# Mutating a minibinder against 2-ODD-C23.2

The target is homoarginine-6-hydroxylase 2-ODD-C23.2 from Arabidopsis thaliana.

Target sequence: MVIYHRKVVFTYVRAKRFYHFLNIEMVTDFKSLLPVIDISPLLAKCDDFDMAEDAGVVEVVGKLDRACRDVGFFYVIGHGISDDLINKVKEMTHQFFELPYEEKLKIKITPTAGYRGYQRIGVNFTSGKQDMHEAIDCYREFKQGKHGDIGKVLEGPNQWPGNPQEYKDLMEKYIKLCTDLSRNILRGISLALGGSPYEFEGKMLRDPFWVMRIIGYPGVNQENVIGCGAHTDYGLLTLINQDDDKTALQVKNVDGDWIPAIPIPGSFICNIGDMLTILSNGVYQSTLHKVINNSPKYRVCVAFFYETNFEAEVEPLDIFKEKHPRKETSQVAKRVVYGQHLINKVLTTFANLVENS

Starting binder: SEELIEQAEWLLLEVLYLIFKARMLMEQGDLEEARRLLQEATELINKAQEIVDRALKLNPDSEEAKRLLERVKKLIDRLEQLLEEIKN

A model of the two together, with the target as the first chain:
Amino acid sequence: MVIYHRKVVFTYVRAKRFYHFLNIEMVTDFKSLLPVIDISPLLAKCDDFDMAEDAGVVEVVGKLDRACRDVGFFYVIGHGISDDLINKVKEMTHQFFELPYEEKLKIKITPTAGYRGYQRIGVNFTSGKQDMHEAIDCYREFKQGKHGDIGKVLEGPNQWPGNPQEYKDLMEKYIKLCTDLSRNILRGISLALGGSPYEFEGKMLRDPFWVMRIIGYPGVNQENVIGCGAHTDYGLLTLINQDDDKTALQVKNVDGDWIPAIPIPGSFICNIGDMLTILSNGVYQSTLHKVINNSPKYRVCVAFFYETNFEAEVEPLDIFKEKHPRKETSQVAKRVVYGQHLINKVLTTFANLVENS
Amino acid sequence: SEELIEQAEWLLLEVLYLIFKARMLMEQGDLEEARRLLQEATELINKAQEIVDRALKLNPDSEEAKRLLERVKKLIDRLEQLLEEIKN
Repeated sequence: MVIYHRKVVFTYVRAKRFYHFLNIEMVTDFKSLLPVIDISPLLAKCDDFDMAEDAGVVEVVGKLDRACRDVGFFYVIGHGISDDLINKVKEMTHQFFELPYEEKLKIKITPTAGYRGYQRIGVNFTSGKQDMHEAIDCYREFKQGKHGDIGKVLEGPNQWPGNPQEYKDLMEKYIKLCTDLSRNILRGISLALGGSPYEFEGKMLRDPFWVMRIIGYPGVNQENVIGCGAHTDYGLLTLINQDDDKTALQVKNVDGDWIPAIPIPGSFICNIGDMLTILSNGVYQSTLHKVINNSPKYRVCVAFFYETNFEAEVEPLDIFKEKHPRKETSQVAKRVVYGQHLINKVLTTFANLVENS
Repeated sequence: SEELIEQAEWLLLEVLYLIFKARMLMEQGDLEEARRLLQEATELINKAQEIVDRALKLNPDSEEAKRLLERVKKLIDRLEQLLEEIKN
């Protein structure tokens, strides 16, 4: 009967270092070492011209600020996207990856397909190490000629699976919802940085490019198989929809420790990327993360990357330079052209796929 | 029609941004600059209304255009309120 007291005390001992000292990988009462943020008050007011003064919005904004200053990863609940839709995305993705290899190859990545499509297991590398996953790469579609000669590389439609038959319509609906959700979260993040709600919807940011990686991780009978090597995300914000079974995603915290991102059913995992680090004048730092697979079960992850405009020349926003002036300890205030970087990465990734095939 | 809706949405974002800046200036006591921004926002919202009206002529059943029209009307009312507040 008093066992409850010891468990409660252990649950409430909340030093980040204490979790890691205890070999925390499976301290279940501390499953969410990442913040869980209910954004429903933000979404209820995100189109209102006085949203910044709403008490519910102010509370969410405070939680976003703390999460982005600390680990740069958090769970999002109260997001308004139905559990049915979130689960159907994963279920149909499982159905596609279960098809015979020859069927999946019908939508393989090629230059003539705009570098969109299927990649087989084992052809992706991160930092020189093989990633044990298969994937479908998708990018925002755009009108021919919109992005000049540089954008020509990615022109053309995404290659959606024809089996399951409803896959394209489902995913296009999902992408629109993720785009809207990401925009609204970024309004909260803009307020957290001390700007207007709309600082990430300015001229070079209001017509965002997006990337989607639909990823399958084969089951393994070994420990510590690399599903995806350590990296940061390039864009502004990532929404992760993953299977609820064993934890594979690990996130590097501010103390340099790898902590698990344990799945919470019905949530998105959300993290900030490199472009947000630049735009915020370094106040928010993108976070190293990796996928380490220890499960015999096949695991799906659908990652949506909310980016800048394709042509954006990305530099710190003036308002955030004013509110968060940098000390002269950083030389990272260089300008980055998003579309040029994206194309370079696409071409390099494809060249590596061909070489390792 | 879809292009008109997108144009109207971009104008609404600019109006929202101008309103936010004007309210900050009003709190700081810079009423002349706040009035200037609200007048600019009023010009933009009237342009957005014309674009939404055109989108509805092309597709009267567009739920997106109907929602935009409602938002436009709310912003017009809010701009009138803010301009009146500056007089006092």

Every structure and binding outcome here comes from prediction, not measurement.

## Trial 1: L to K at position 16, K to E at 21, R to E at 71

The starting binder, our first reference, cannot be placed reliably on the target, so its contacts are unknown. Consider these three charge changes, which leave predicted binding equally poor. Placement stays uncertain, and they are dropped.

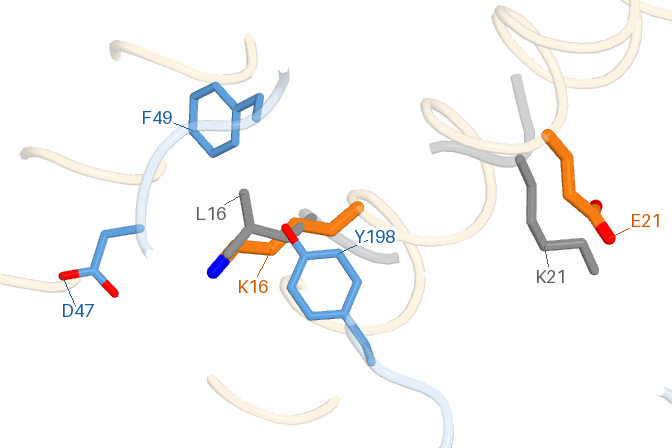
L to K at 16 and K to E at 21 (old gray, new orange), with target D47, F49 and Y198 (blue). Only one of the repeated predictions is pictured each time, with dashes for its possible hydrogen bonds; some don't hold up in repeat predictions, and the text doesn't count them.

## Trial 2: L to Y at position 16, F to T at 20

Neither binder residue has a known partner. With both mutations applied, binding is predicted to remain just as poor. There is still no trustworthy interface to interpret, and the reference stands.

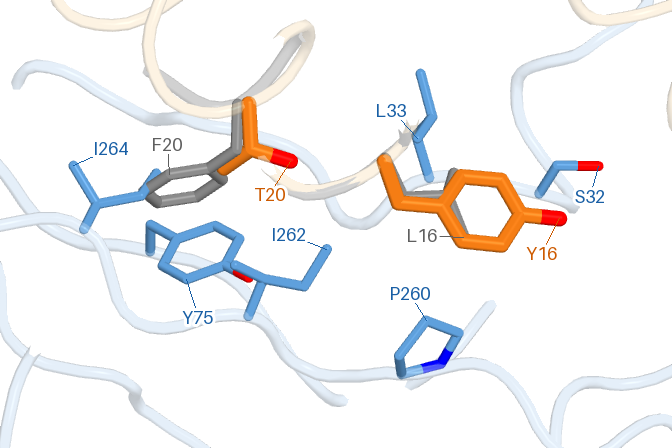
L to Y at 16 and F to T at 20, the old binder overlaid on the new pose, with target L33, Y75 and I262.

## Trial 3: E to K at position 6, L to M at 16, K to R at 21, R to E at 71

The binder changes at four positions without established contacts. What follows is better predicted binding, and a new reference. In a now credible pose, binder M16 rests against target Y198 and binder K6 grazes target D207; the other two lack steady partners. No single mutation can take the credit.

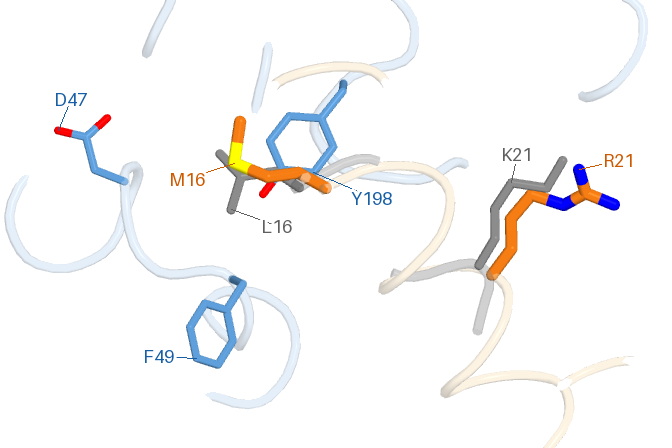
L to M at 16 and K to R at 21, with target D47, F49 and Y198.

## Trial 4: M to K at position 16, R to Q at 21

Binder M16 lies against target Y198, while binder R21 has no lasting contact. The computed call: better, and both mutations are kept. Lysine still meets target Y198, plausibly through its hydrocarbon stem, and glutamine remains unengaged. These contacts do not explain the gain.

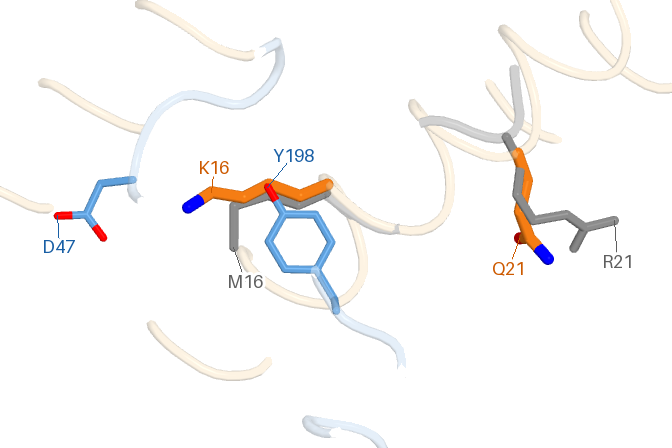
M to K at 16 and R to Q at 21, with target D47 and Y198.

## Trial 5: Y to L at position 17, R to Y at 78

Binder Y17 and R78 sit against target S196 and F49, respectively. The model says this pair weakens the interface, so it is dropped. The new tyrosine retains target F49, but leucine only brushes target S196, Y198 and E199. Binder W10 trades target D207 for K203, and binder L13 loses target R206. Losing the ring at 17 may unsettle the first helix's fit.

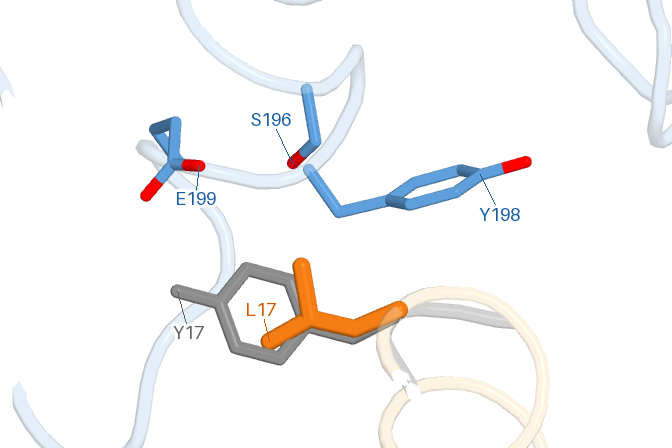
Y to L at 17, with target S196, Y198 and E199.

## Trial 6: Q to L at position 21

Binder Q21 has no regular partner. The leucine variant roughly keeps its predicted affinity and is not adopted. Leucine also fails to engage the target, probably why the swap matters little.

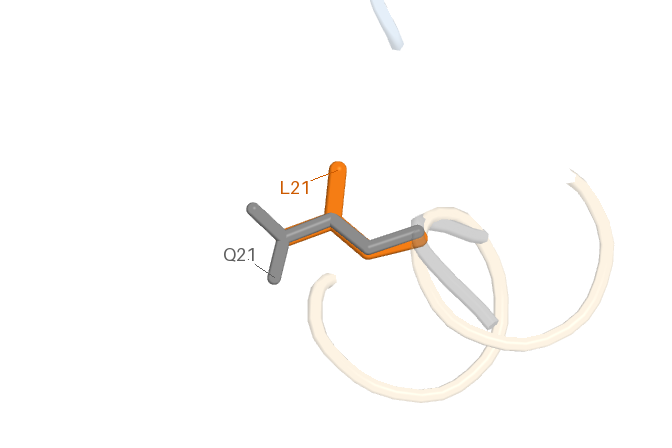
Q to L at 21, with no target residue close enough to draw.

## Trial 7: Q to E at position 21, E to R at 27

Neither binder residue touches the target consistently. Consider this pair, which slightly improves predicted binding and joins the reference. Binder E21 stays free, while binder R27 forms a salt bridge with target E53. That pairing of opposite charges may supply the small gain.

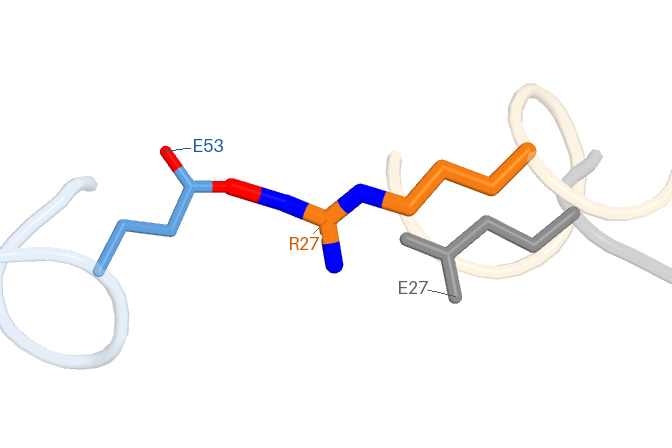
E to R at 27, with target E53.

## Trial 8: R to E at position 27, L to F at 75

Binder R27 pairs with target E53, and binder L75, on the third helix, meets target F49. With both mutations applied, predicted binding is slightly reduced, and the reference holds. Phenylalanine keeps the contact, but binder E27 and E71 now lie near target E53 and D47, respectively, suggesting repulsion between acids.

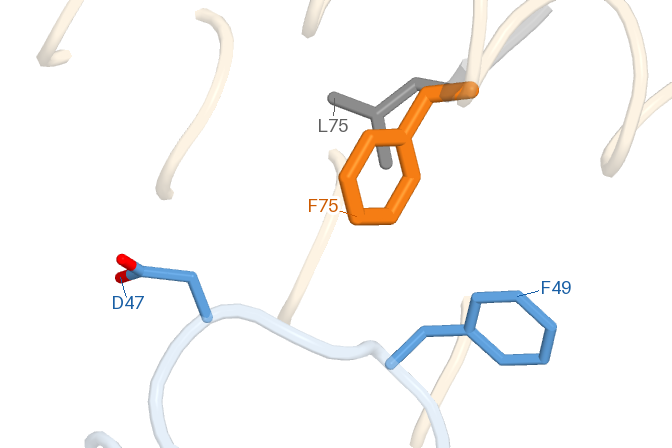
L to F at 75, with target D47 and F49.

## Trial 9: K to T at position 16, F to Y at 20

Binder K16 leans on target Y198, near the similarly charged target R187; binder F20 covers target S196 and P197. What follows from changing both is a large predicted impairment, so neither is kept. No reliable pose remains. Threonine may be too short, or tyrosine's hydroxyl may not fit; this trial cannot separate them.

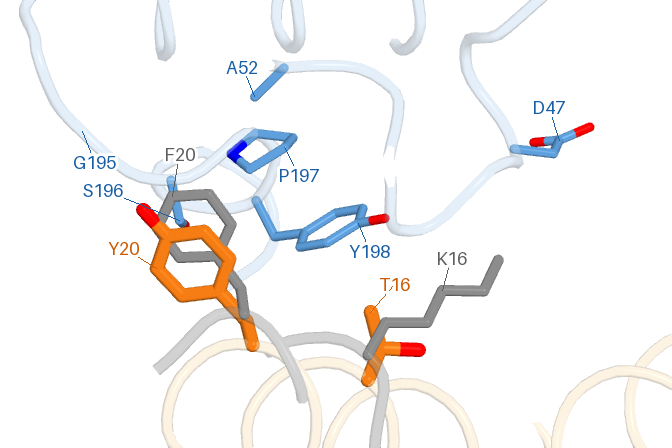
K to T at 16 and F to Y at 20, with target S196, P197 and Y198.

## Trial 10: I to F at position 19, R to E at 27

Binder I19 skims target F49, and binder R27 bridges to target E53. The computed call: about the same, leaving the reference unchanged. Phenylalanine finds no steady partner, and glutamate faces the acidic target E53. That salt bridge therefore seems a modest contributor.

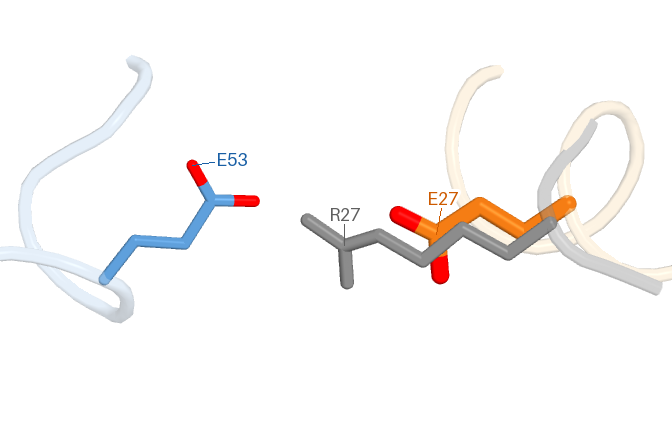
R to E at 27, with target E53.

## Trial 11: E to D at position 14, R to E at 27

Binder E14 lacks a stable contact, while binder R27 pairs with target E53. The model says these mutations strengthen the interface, and both carry forward. Binder D14 gains a salt bridge with target R206. The shorter acid probably positions its charge better, outweighing the repulsion between binder E27 and target E53.

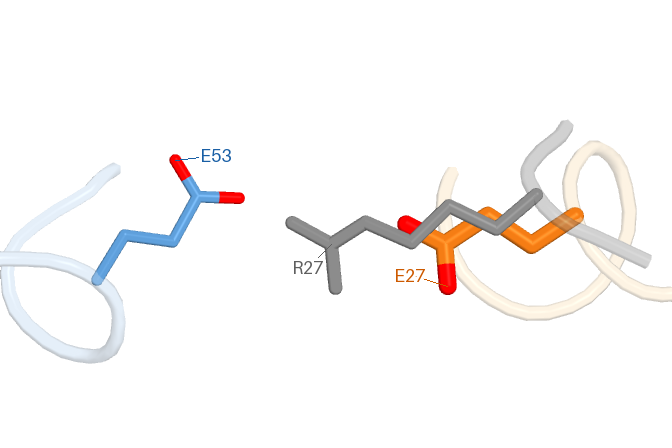
R to E at 27, with target E53.

## Trial 12: D to E at position 14, R to K at 23

Binder D14 and R23 form salt bridges with target R206 and E53, respectively. This variant loses predicted affinity and is set aside. Lysine bridges to target D50 and E53, and binder E27 no longer crowds the latter, but binder E14 hardly reaches target R206. The loss at 14 is a plausible cause, though not isolated.

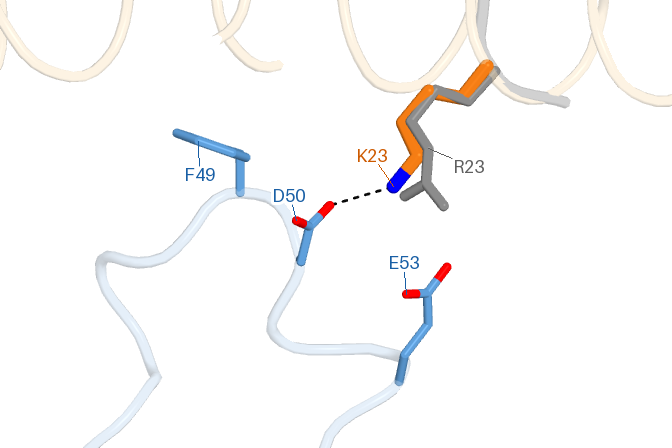
R to K at 23, with target F49, D50 and E53.

## Trial 13: E to W at position 9, D to E at 14

Binder E9 is unengaged, and binder D14 pairs with target R206. Consider these mutations, which greatly worsen predicted binding and are discarded. Glutamate preserves the salt bridge this time, while tryptophan only grazes target R183 and R187. Replacing an acid with a bulky ring near those arginines may be the larger problem.

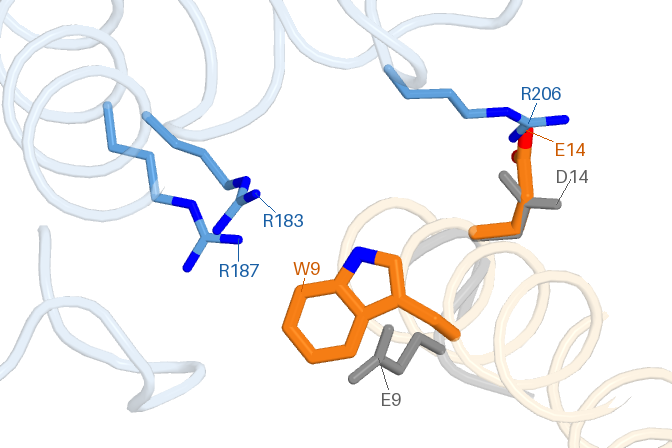
E to W at 9 and D to E at 14, with target R183, R187 and R206.

## Trial 14: D to E at position 14, I to L at 19, E to Y at 21, K to L at 74, L to A at 75

Binder D14 holds target R206 and binder L75 meets target F49; the others lack steady contacts. With all five applied, predicted binding is enhanced, giving a new reference.

The pose shifts. Binder Y21 lies against target S196 and E199, hydrogen bonding to E199 and the S196 backbone. Binder K16, L19 and A75 gather on target F49, which binder L74 lightly touches. These gains presumably outweigh losing the salt bridge at 14 and binder Y17's packing against target S196 and Y198.

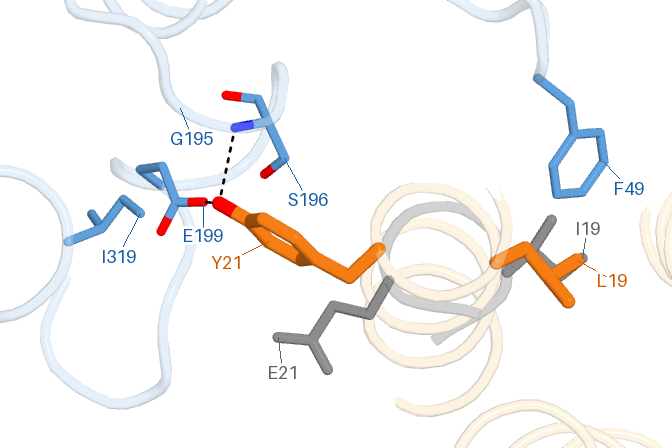
E to Y at 21 and I to L at 19, with target F49, S196 and E199.

## Trial 15: W to K at position 10, Y to N at 21

Binder W10 lies across target R206 and D207, while binder Y21 engages target S196 and E199. What follows from replacing both is a large predicted impairment, and the reference stays. Lysine puts positive charge beside target R206, and asparagine merely brushes target S196. New packing by binder Y17 and F20 apparently cannot compensate for the lost rings.

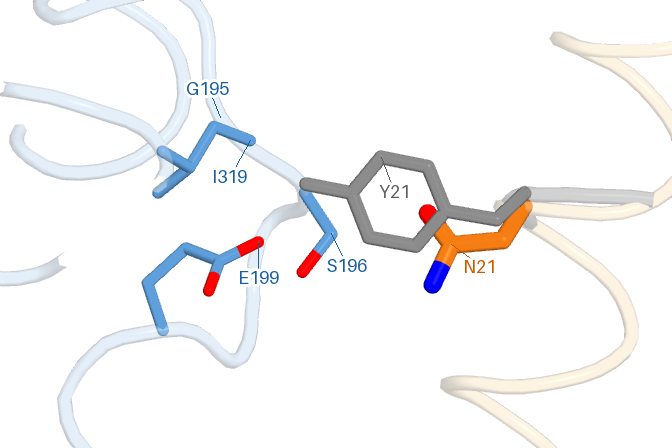
Y to N at 21, with target S196, E199 and I319.

## Trial 16: L to I at position 13, E to D at 14, E to R at 27

Binder L13 rests on target Y198 and E201; neither binder acid has a steady partner. The computed call: better, and all three are kept. Isoleucine makes only glancing contacts, but binder D14 and R27 bridge to target R206 and E53, respectively. Binder R23 and R78 gain bridges to target D50, and binder Y17 regains target Y198. Better charge matching is the likely reason.

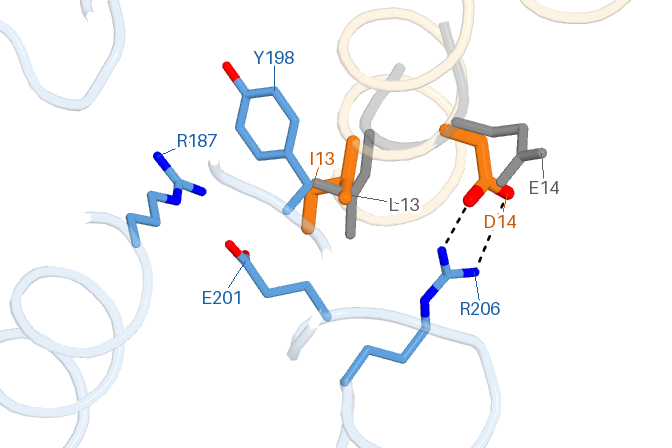
L to I at 13 and E to D at 14, with target Y198, E201 and R206.

## What this target wants

Trial 16 gives the best design, with a confidently modelled interface and far better predicted binding than the start.

Final binder: SEELIKQAEWLLIDVKYLLFYARMLMRQGDLEEARRLLQEATELINKAQEIVDRALKLNPDSEEAKRLLEEVKLAIDRLEQLLEEIKN

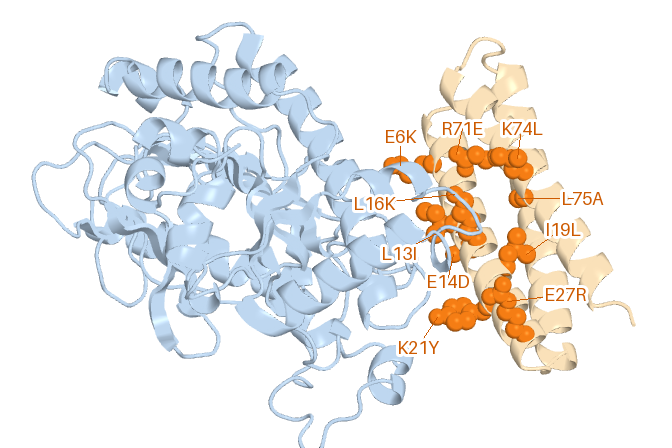
The final complex, target pale blue and binder pale orange, with side chains that differ from the start as orange spheres.

The predictions favor aromatic residues along the binder's first helix: W10 against target R206 and D207, and Y17, F20 and Y21 along the target loop from S196 to E199, where binder Y21 also donates or accepts hydrogen bonds. Binder K16, L19 and R78 offer long or hydrophobic side chains to target F49, with the lysine also reaching target Y198.

They also favor complementary charges: a short acid at binder position 14 for target R206, and arginines at 23, 78 and, more modestly, 27 for the target's acidic D50 and E53 patch.

The warnings come from combined mutations, so each is tentative. The predictions disfavor removing the binder's rings at 10, 17 or 21, shortening its K16 while adding a hydroxyl at 20, and placing tryptophan at 9.